# Minibinder design against a bacterial periplasmic heavy metal sensor

The binder covered a mostly helical surface of a bacterial periplasmic heavy metal sensor, where a patch of leucines and isoleucines was bordered by lysines and arginines. All structures and binding outcomes described here were computational estimates, and none was measured.

Target sequence: MQQQRTIGLKPEQRTTITRAIQEFQTKVLDLQWQMQDETQRLTELLDKPAVDQTAALAQIDKLLAVERDVKRAHIGLLIQIKNNLTADQQARLRQVSSP

Starting minibinder, 81 residues: MSDLLEALMSELEIYLAVVLILARDEPDPEAAERLFRGAMRQFRVIYDFYRELGGDSPEARRAERLLRRARREFRRRFRRR

Folding the sequences together gives this model.
Amino acid sequence: MQQQRTIGLKPEQRTTITRAIQEFQTKVLDLQWQMQDETQRLTELLDKPAVDQTAALAQIDKLLAVERDVKRAHIGLLIQIKNNLTADQQARLRQVSSP
Amino acid sequence: MSDLLEALMSELEIYLAVVLILARDEPDPEAAERLFRGAMRQFRVIYDFYRELGGDSPEARRAERLLRRARREFRRRFRRR
């Protein structure tokens, strides 16, 4: 069957979805830099013989906020792509036979 | 929890199918590879999220199989990547 080559996106769908993916990838890259930076700061706080608990727990909260934003960004992209497809396109892309 | 993971798996299948279409239509082979590699990295993050929510579940193993299939399809279509 020709389904692997005949499932196409209209030009406006391709543009919208490509832009969403590109914006998402930029956002995730920024969040990854932020995560790396916040992890470094937590490591420095914990590497002391006497750890400032208030500061360390505040740093944990920053790490958790970044992790939350990463998860929200990933799920948000899936929703944006789904909402830019017709029901027929979604069904064809799943490749699952209906009962 | 199983219903949530099943729903997310369905959306991941659509996402990977869309990425393969976009990579197929991309005239620059390096841009097509970057799009696919980005999608694989993102899929790894979502896979880790599944494991965090449900441990080593059937949905997580299905996601892993989908990633392997997508990787094989990309290599078949683009010959080195």

In the starting model, binder helix 1 lay across target Ile17, Leu78, Ile81 and Leu93, while helix 2 met target Phe24, Lys71 and His74. A script chose the mutations, and each variant was compared with the parent sequence, meaning the best design up to that point.

## Helix 1 and its surroundings

Modelling placed E11L above the parent sequence. In helix 1, binder Glu11 had rested against target Leu78 and formed a salt bridge with Lys82. Leucine gave up the charge pair but kept both neighbours, and probably suited Leu78 and the hydrocarbon stem of the lysine better. The mutation was carried forward.

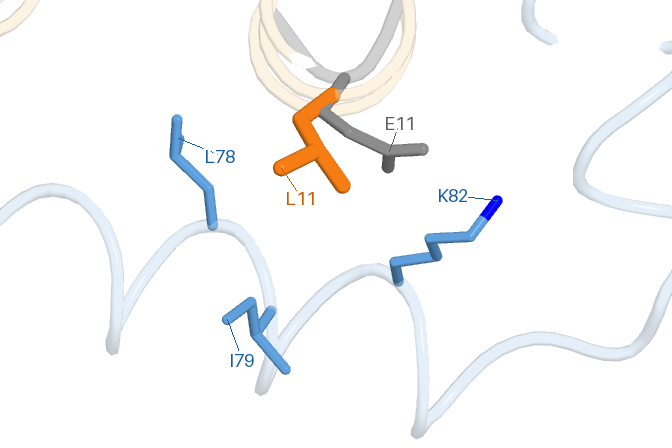
E11L beside target Leu78, Ile79 and Lys82, with the old side chain gray, the new one orange and target residues blue. Here and below, any dashes link polar atoms that lie close in one sampled model; some don't hold up in repeat predictions, and the text doesn't count them.

In the predictions, I21E appeared to boost binding. Binder Ile21, further along helix 1, had touched only target Leu9. Glutamate hydrogen-bonded to the backbone of the target loop at Ile7, Gly8 and Leu9 and made a salt bridge with Arg14. Loops often leave backbone NH groups free, which a carboxylate can satisfy and isoleucine cannot, and this may explain the gain. Glu21 was kept.

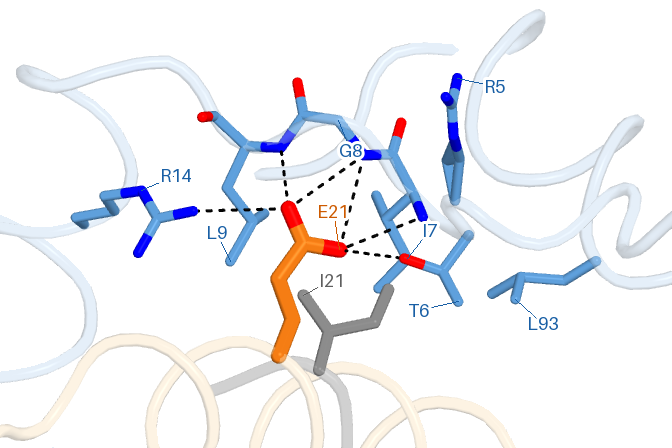
I21E with target Ile7, Gly8, Leu9 and Arg14.

For L12F/Y15W/V18A, the computed verdict was strongly destabilizing for binding. On helix 1, Phe12 only grazed target Leu78, where leucine had packed, and Trp15 kept the tyrosine's contacts except for target Ile21. Binder Val18 had nestled among target Ile7, Ile17, Ile81 and Leu85, a pocket that alanine hardly reached. An underfilled pocket was a plausible cause, although the three mutations were not separated.

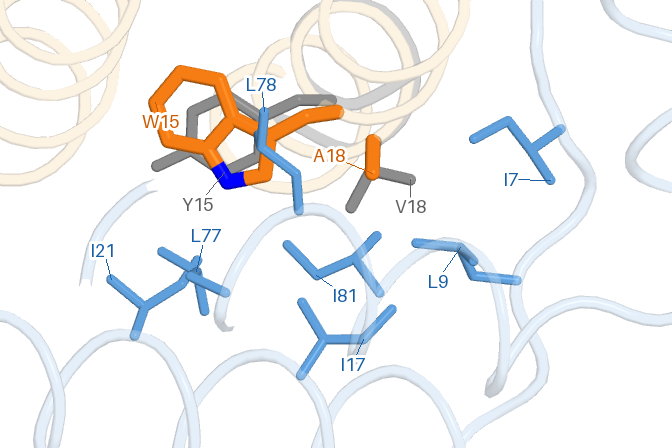
Y15W and V18A with target Ile7, Ile17, Ile21, Leu78 and Ile81.

Once R34Q was made, the predicted interaction stayed much as in the parent sequence. Binder Arg34 in helix 2 had no lasting partner, and glutamine merely brushed target Gln25, so there was apparently little to gain or lose. Arg34 was retained.

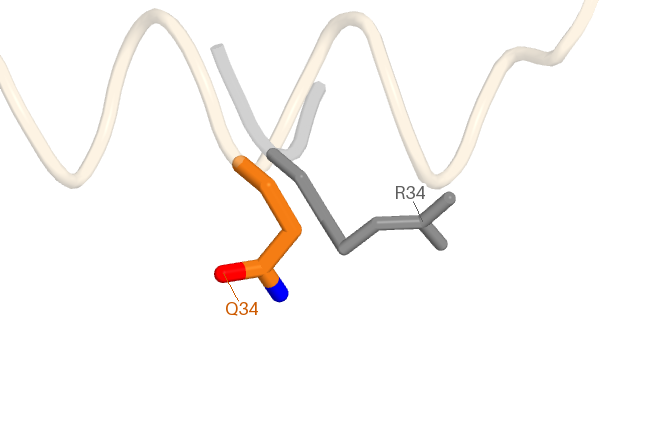
R34Q on the binder, with no target residue near enough to draw.

L12Q/Y15K/E21M was predicted to give a far poorer binder than the parent sequence. Binder Leu12 and Tyr15 had covered the nonpolar patch around target Leu78, and Glu21 had held the target loop. The variant could not be placed reliably on the target, so its new contacts were unknown. Putting polar groups on the patch while removing the carboxylate may have disrupted both parts of helix 1's footing.

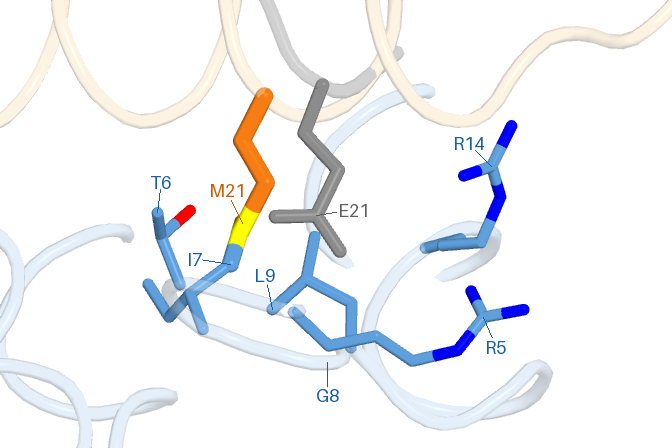
E21M with target Arg5 through Leu9 and Arg14.

## The target's N-terminal loop and the adjoining hydrophobic patch

With R24Q swapped in, the design was expected to bind much like the parent sequence. Binder Arg24, late in helix 1, had sat near the similarly positive target Arg14. Glutamine removed that pairing and hydrogen-bonded to target Gln4. Binder Asp25 gained a salt bridge to target Arg5 while binder Glu21 lost its bridge to Arg14, so the effects may have cancelled. The mutation was not kept.

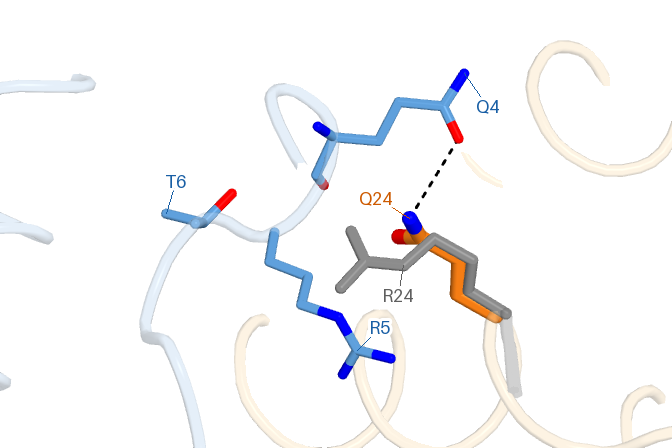
R24Q with target Gln4, Arg5 and Thr6.

The calculations put R77Q level with the parent sequence. At this helix 3 position, arginine and glutamine alike only skimmed target Gln4, suggesting that the charge mattered little. Binder Arg77 stayed.

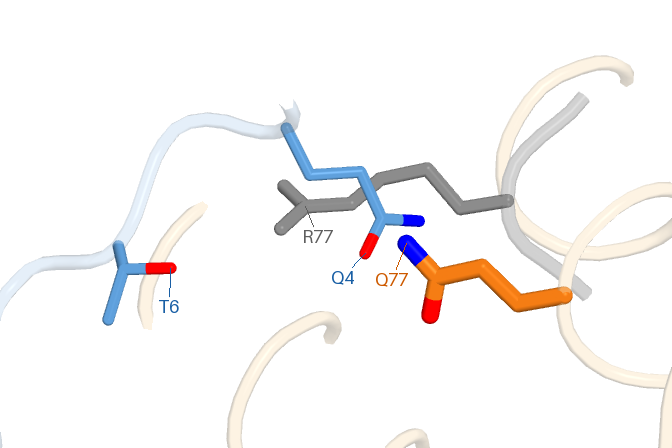
R77Q with target Gln4 and Thr6.

As modelled, V18M appeared to compromise binding severely. Methionine still reached target Ile17, Ile81 and Leu85, but touched Leu9 in place of Ile7. Target Ile7 also lost its contact with binder Ala17 and its backbone hydrogen bond with binder Glu21. The longer side chain may have nudged the loop away. Together with the alanine-containing variant, this suggested a pocket sized for valine.

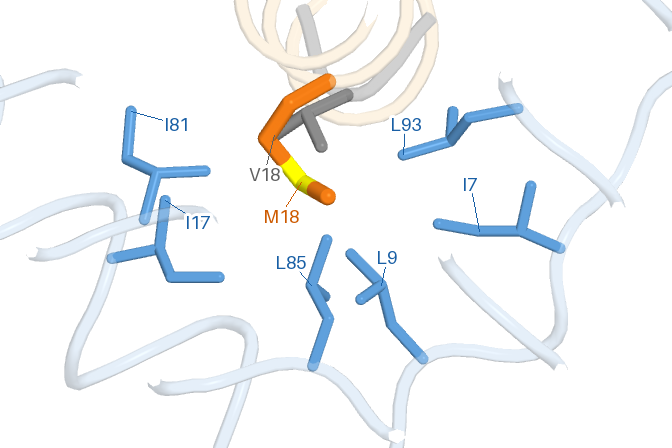
V18M among target Ile7, Leu9, Ile17, Ile81, Leu85 and Leu93.

The variant L12E/R24M/D25L was computed to be destabilizing for binding. Binder Glu12 kept the leucine's contact with target Leu78 but brought a charge to that nonpolar side chain, and Met24 found no stable partner. Binder Leu25 touched target Arg14 without the aspartate's salt bridge, and binder Glu21 lost its bridge too. Either the misplaced charge or the unpaired arginine could have contributed.

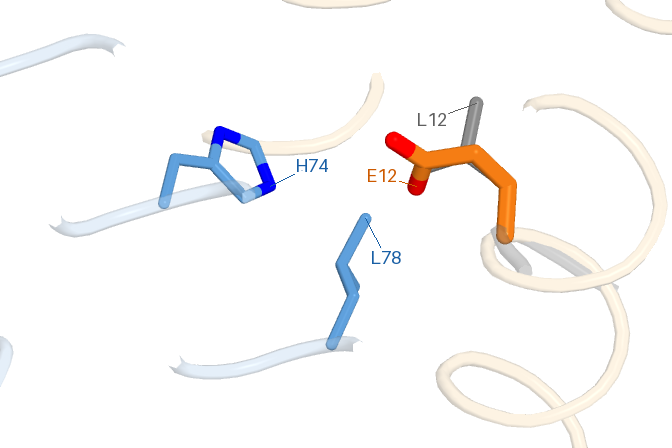
L12E with target His74 and Leu78.

After R77K, the modelled interaction was preserved. Binder Arg77 had made only glancing contact with target Gln4, and lysine made none that lasted, again pointing to a peripheral position. The parent sequence was unchanged.

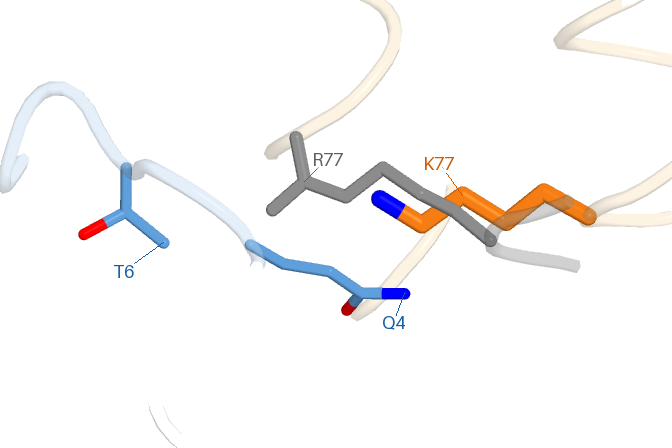
R77K with target Gln4 and Thr6.

## Helix 2 and target His74

Q42N in the binder was predicted to be on par with the parent sequence. Gln42 had hydrogen-bonded to both the backbone and the side chain of target His74. The shorter asparagine lost those bonds and simply lay against target His74 and Leu78, which implied that the bonds were dispensable. It was not adopted.

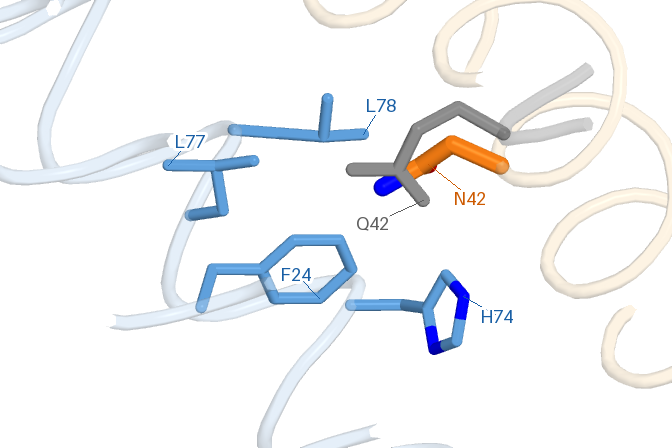
Q42N with target Phe24, His74, Leu77 and Leu78.

Swapping in Q42Y/V45A/F49L left a weaker predicted binder. Tyr42 kept the backbone hydrogen bond to target His74 and spread onto Phe24, Leu77 and Leu78. Binder Ala45 still met His74, and Leu49 still met target Lys71 and Ile75, both with smaller side chains. On helix 1, Tyr15 lost target Leu77, and both salt bridges to target Arg14 disappeared. Crowding by the new tyrosine or thinner packing along helix 2 could have been responsible.

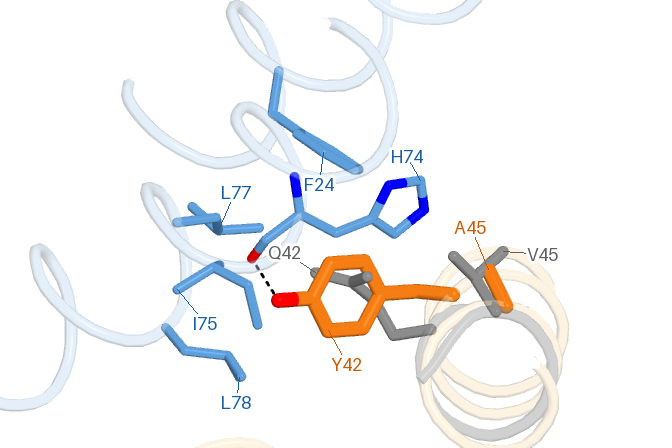
Q42Y and V45A with target Phe24, His74, Ile75, Leu77 and Leu78.

Prediction ranked D3E/P27D/Q42V above the parent sequence. Binder positions 3, in helix 1, and 27, in a loop, had no persistent target contact before or after. Val42 exchanged the glutamine's hydrogen bonds for packing against target Phe24, His74 and Leu78, and binder Ile46 gained contact with His74. A compact nonpolar residue plausibly suited this spot, though no variant isolated it. All three mutations were carried forward.

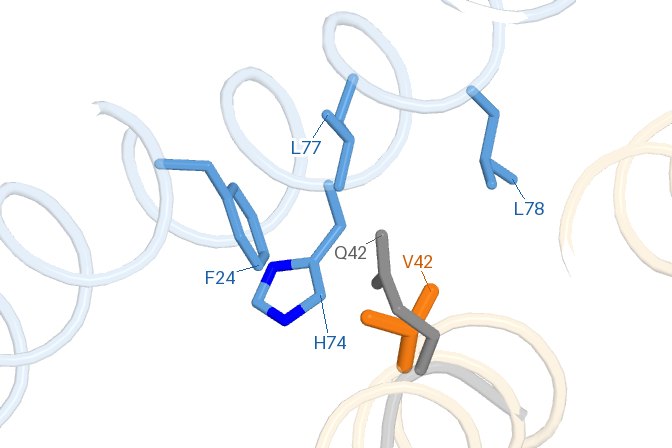
Q42V with target Phe24, His74, Leu77 and Leu78.

## The polar rim

By computation, D25E appeared to be neutral. At the end of helix 1, binder Asp25 had formed a salt bridge with target Arg14, whereas the longer glutamate leaned on that arginine without one. Keeping a negative charge nearby may have been enough. The parent sequence retained Asp25.

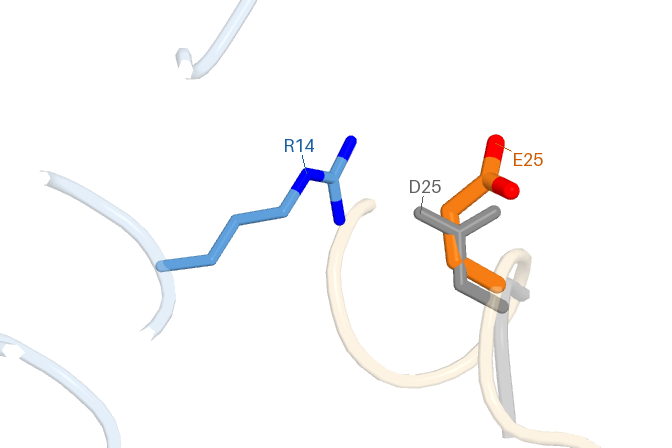
D25E with target Arg14.

For D25E/G38D/E52D, the predicted effect on binding was destabilizing. Binder Glu25 lost hold of target Arg14. In helix 2, Asp38 hydrogen-bonded to target Gln25, which glycine had not engaged, and Asp52 kept the glutamate's salt bridge to target Lys71. The lost arginine contact or the shorter reach at binder position 52 might have mattered, but the contacts gave no clear explanation.

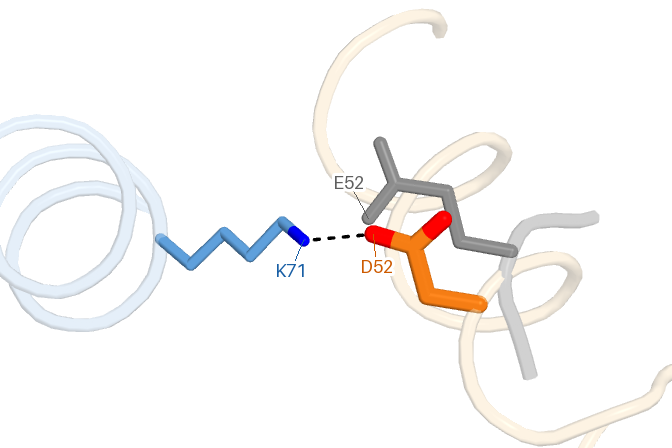
E52D with target Lys71.

Once S10E was introduced, the computed interaction remained about the same. Binder Ser10 in helix 1 had scarcely reached target Arg94, while glutamate formed salt bridges with both Lys82 and Arg94. Charge pairs at an interface edge compete with water, which may be why they brought no evident benefit. Ser10 stayed.

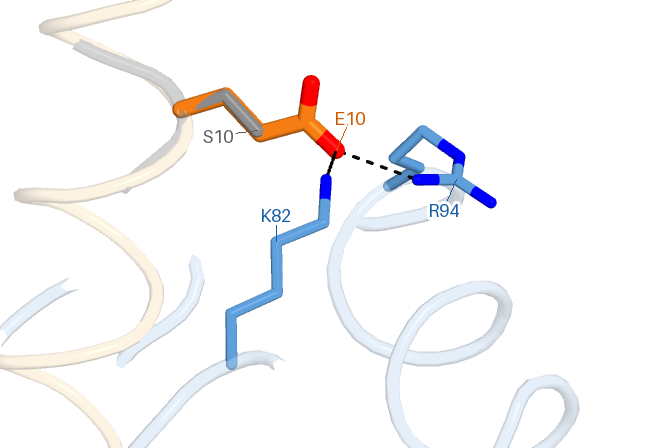
S10E with target Lys82 and Arg94.

D25E/A32L/G38D was likely, on the predictions, a better binder than the parent sequence. Binder Glu25 kept the aspartate's salt bridge to target Arg14 and also packed against it. Asp38 again bonded to target Gln25, and binder Arg41 gained contact with target Val28. Binder position 32 in helix 2 had no regular target contact as either alanine or leucine, so any effect was presumably indirect. This variant differed from D25E/G38D/E52D both in having Leu32 and in keeping Glu52, so neither could take sole credit. It became the parent sequence.

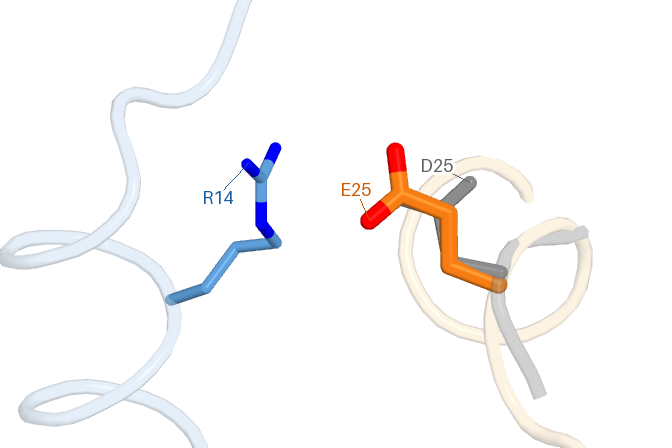
D25E beside target Arg14.

## The surface around target Ile75

With L8T/E13A/I46L swapped in, the design ended up a much weaker binder in the model. In helix 1, Leu8 and Glu13 had only grazed target Ile75 and Leu93, respectively, and their replacements lost even that. In helix 2, Ile46 had spanned target His74, Ile75 and Leu78, but leucine reached only Leu78. Binder Arg41 also parted from target Val28. The altered branching at position 46 was a plausible cause, although the other mutations might have disturbed helix 1. The variant was discarded.

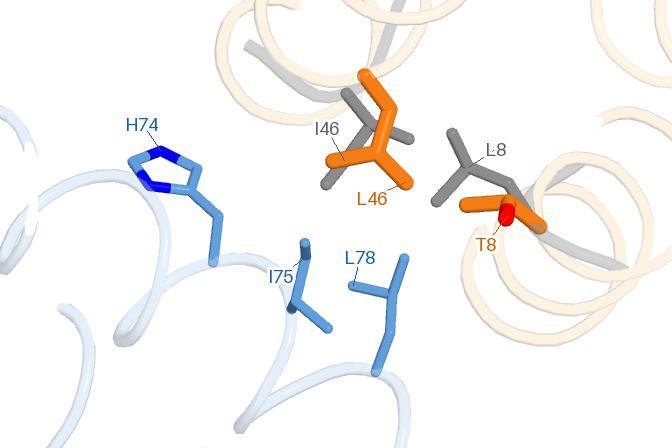
I46L and L8T with target His74, Ile75 and Leu78.

## The whole interface

The best design overall carried D3E/E11L/I21E/D25E/P27D/A32L/G38D/Q42V. It was predicted to bind far better than the starting design, and its interface was modelled with confidence.

Final sequence: MSELLEALMSLLEIYLAVVLELAREEDDPEALERLFRDAMRVFRVIYDFYRELGGDSPEARRAERLLRRARREFRRRFRRR

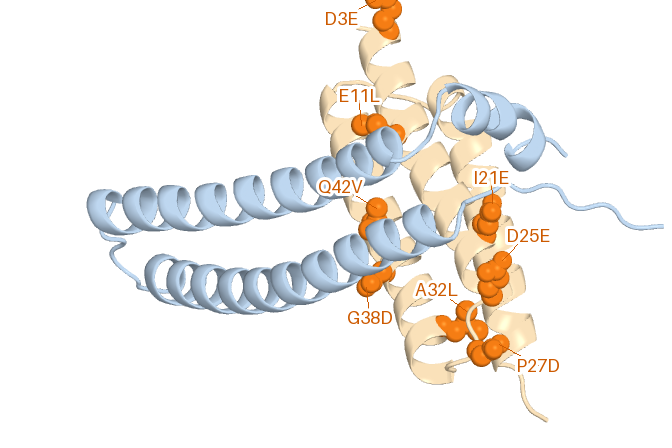
The final complex, with the target pale blue, the binder pale orange and side chains that differ from the start shown as orange spheres.

The predictions favored a closely fitted nonpolar centre. On binder helix 1, this meant leucine at position 11 against target Leu78 and Lys82, Tyr15 over target Leu77, Leu78 and Ile81, and valine at 18 between target Ile7, Ile17 and Ile81. On helix 2, Val42, Val45, Ile46 and Phe49 covered the surface around target His74, although support for these residues and for Tyr15 came from variants with several mutations.

Among polar contacts, the clearest predicted preference was for glutamate at binder position 21, facing the backbone of target Ile7, Gly8 and Leu9. The best design also set acidic residues at 25, 38 and 52 opposite target Arg14, Gln25 and Lys71, though none was shown to help alone. Helix 3 touched target Val96 and Ser97 through residues that were never varied.

The predictions argued most directly against a longer side chain at binder position 18. From combined mutations, they also disfavored alanine there, polar or charged residues at 12 and 15, a bulky residue at 42 with smaller ones at 45 and 49, and leucine at 46. Extra hydrogen bonds or salt bridges from positions 10 and 24 made little computed difference, so the favored approach was to fit the hydrophobic patch and satisfy the loop backbone before adding contacts at the rim.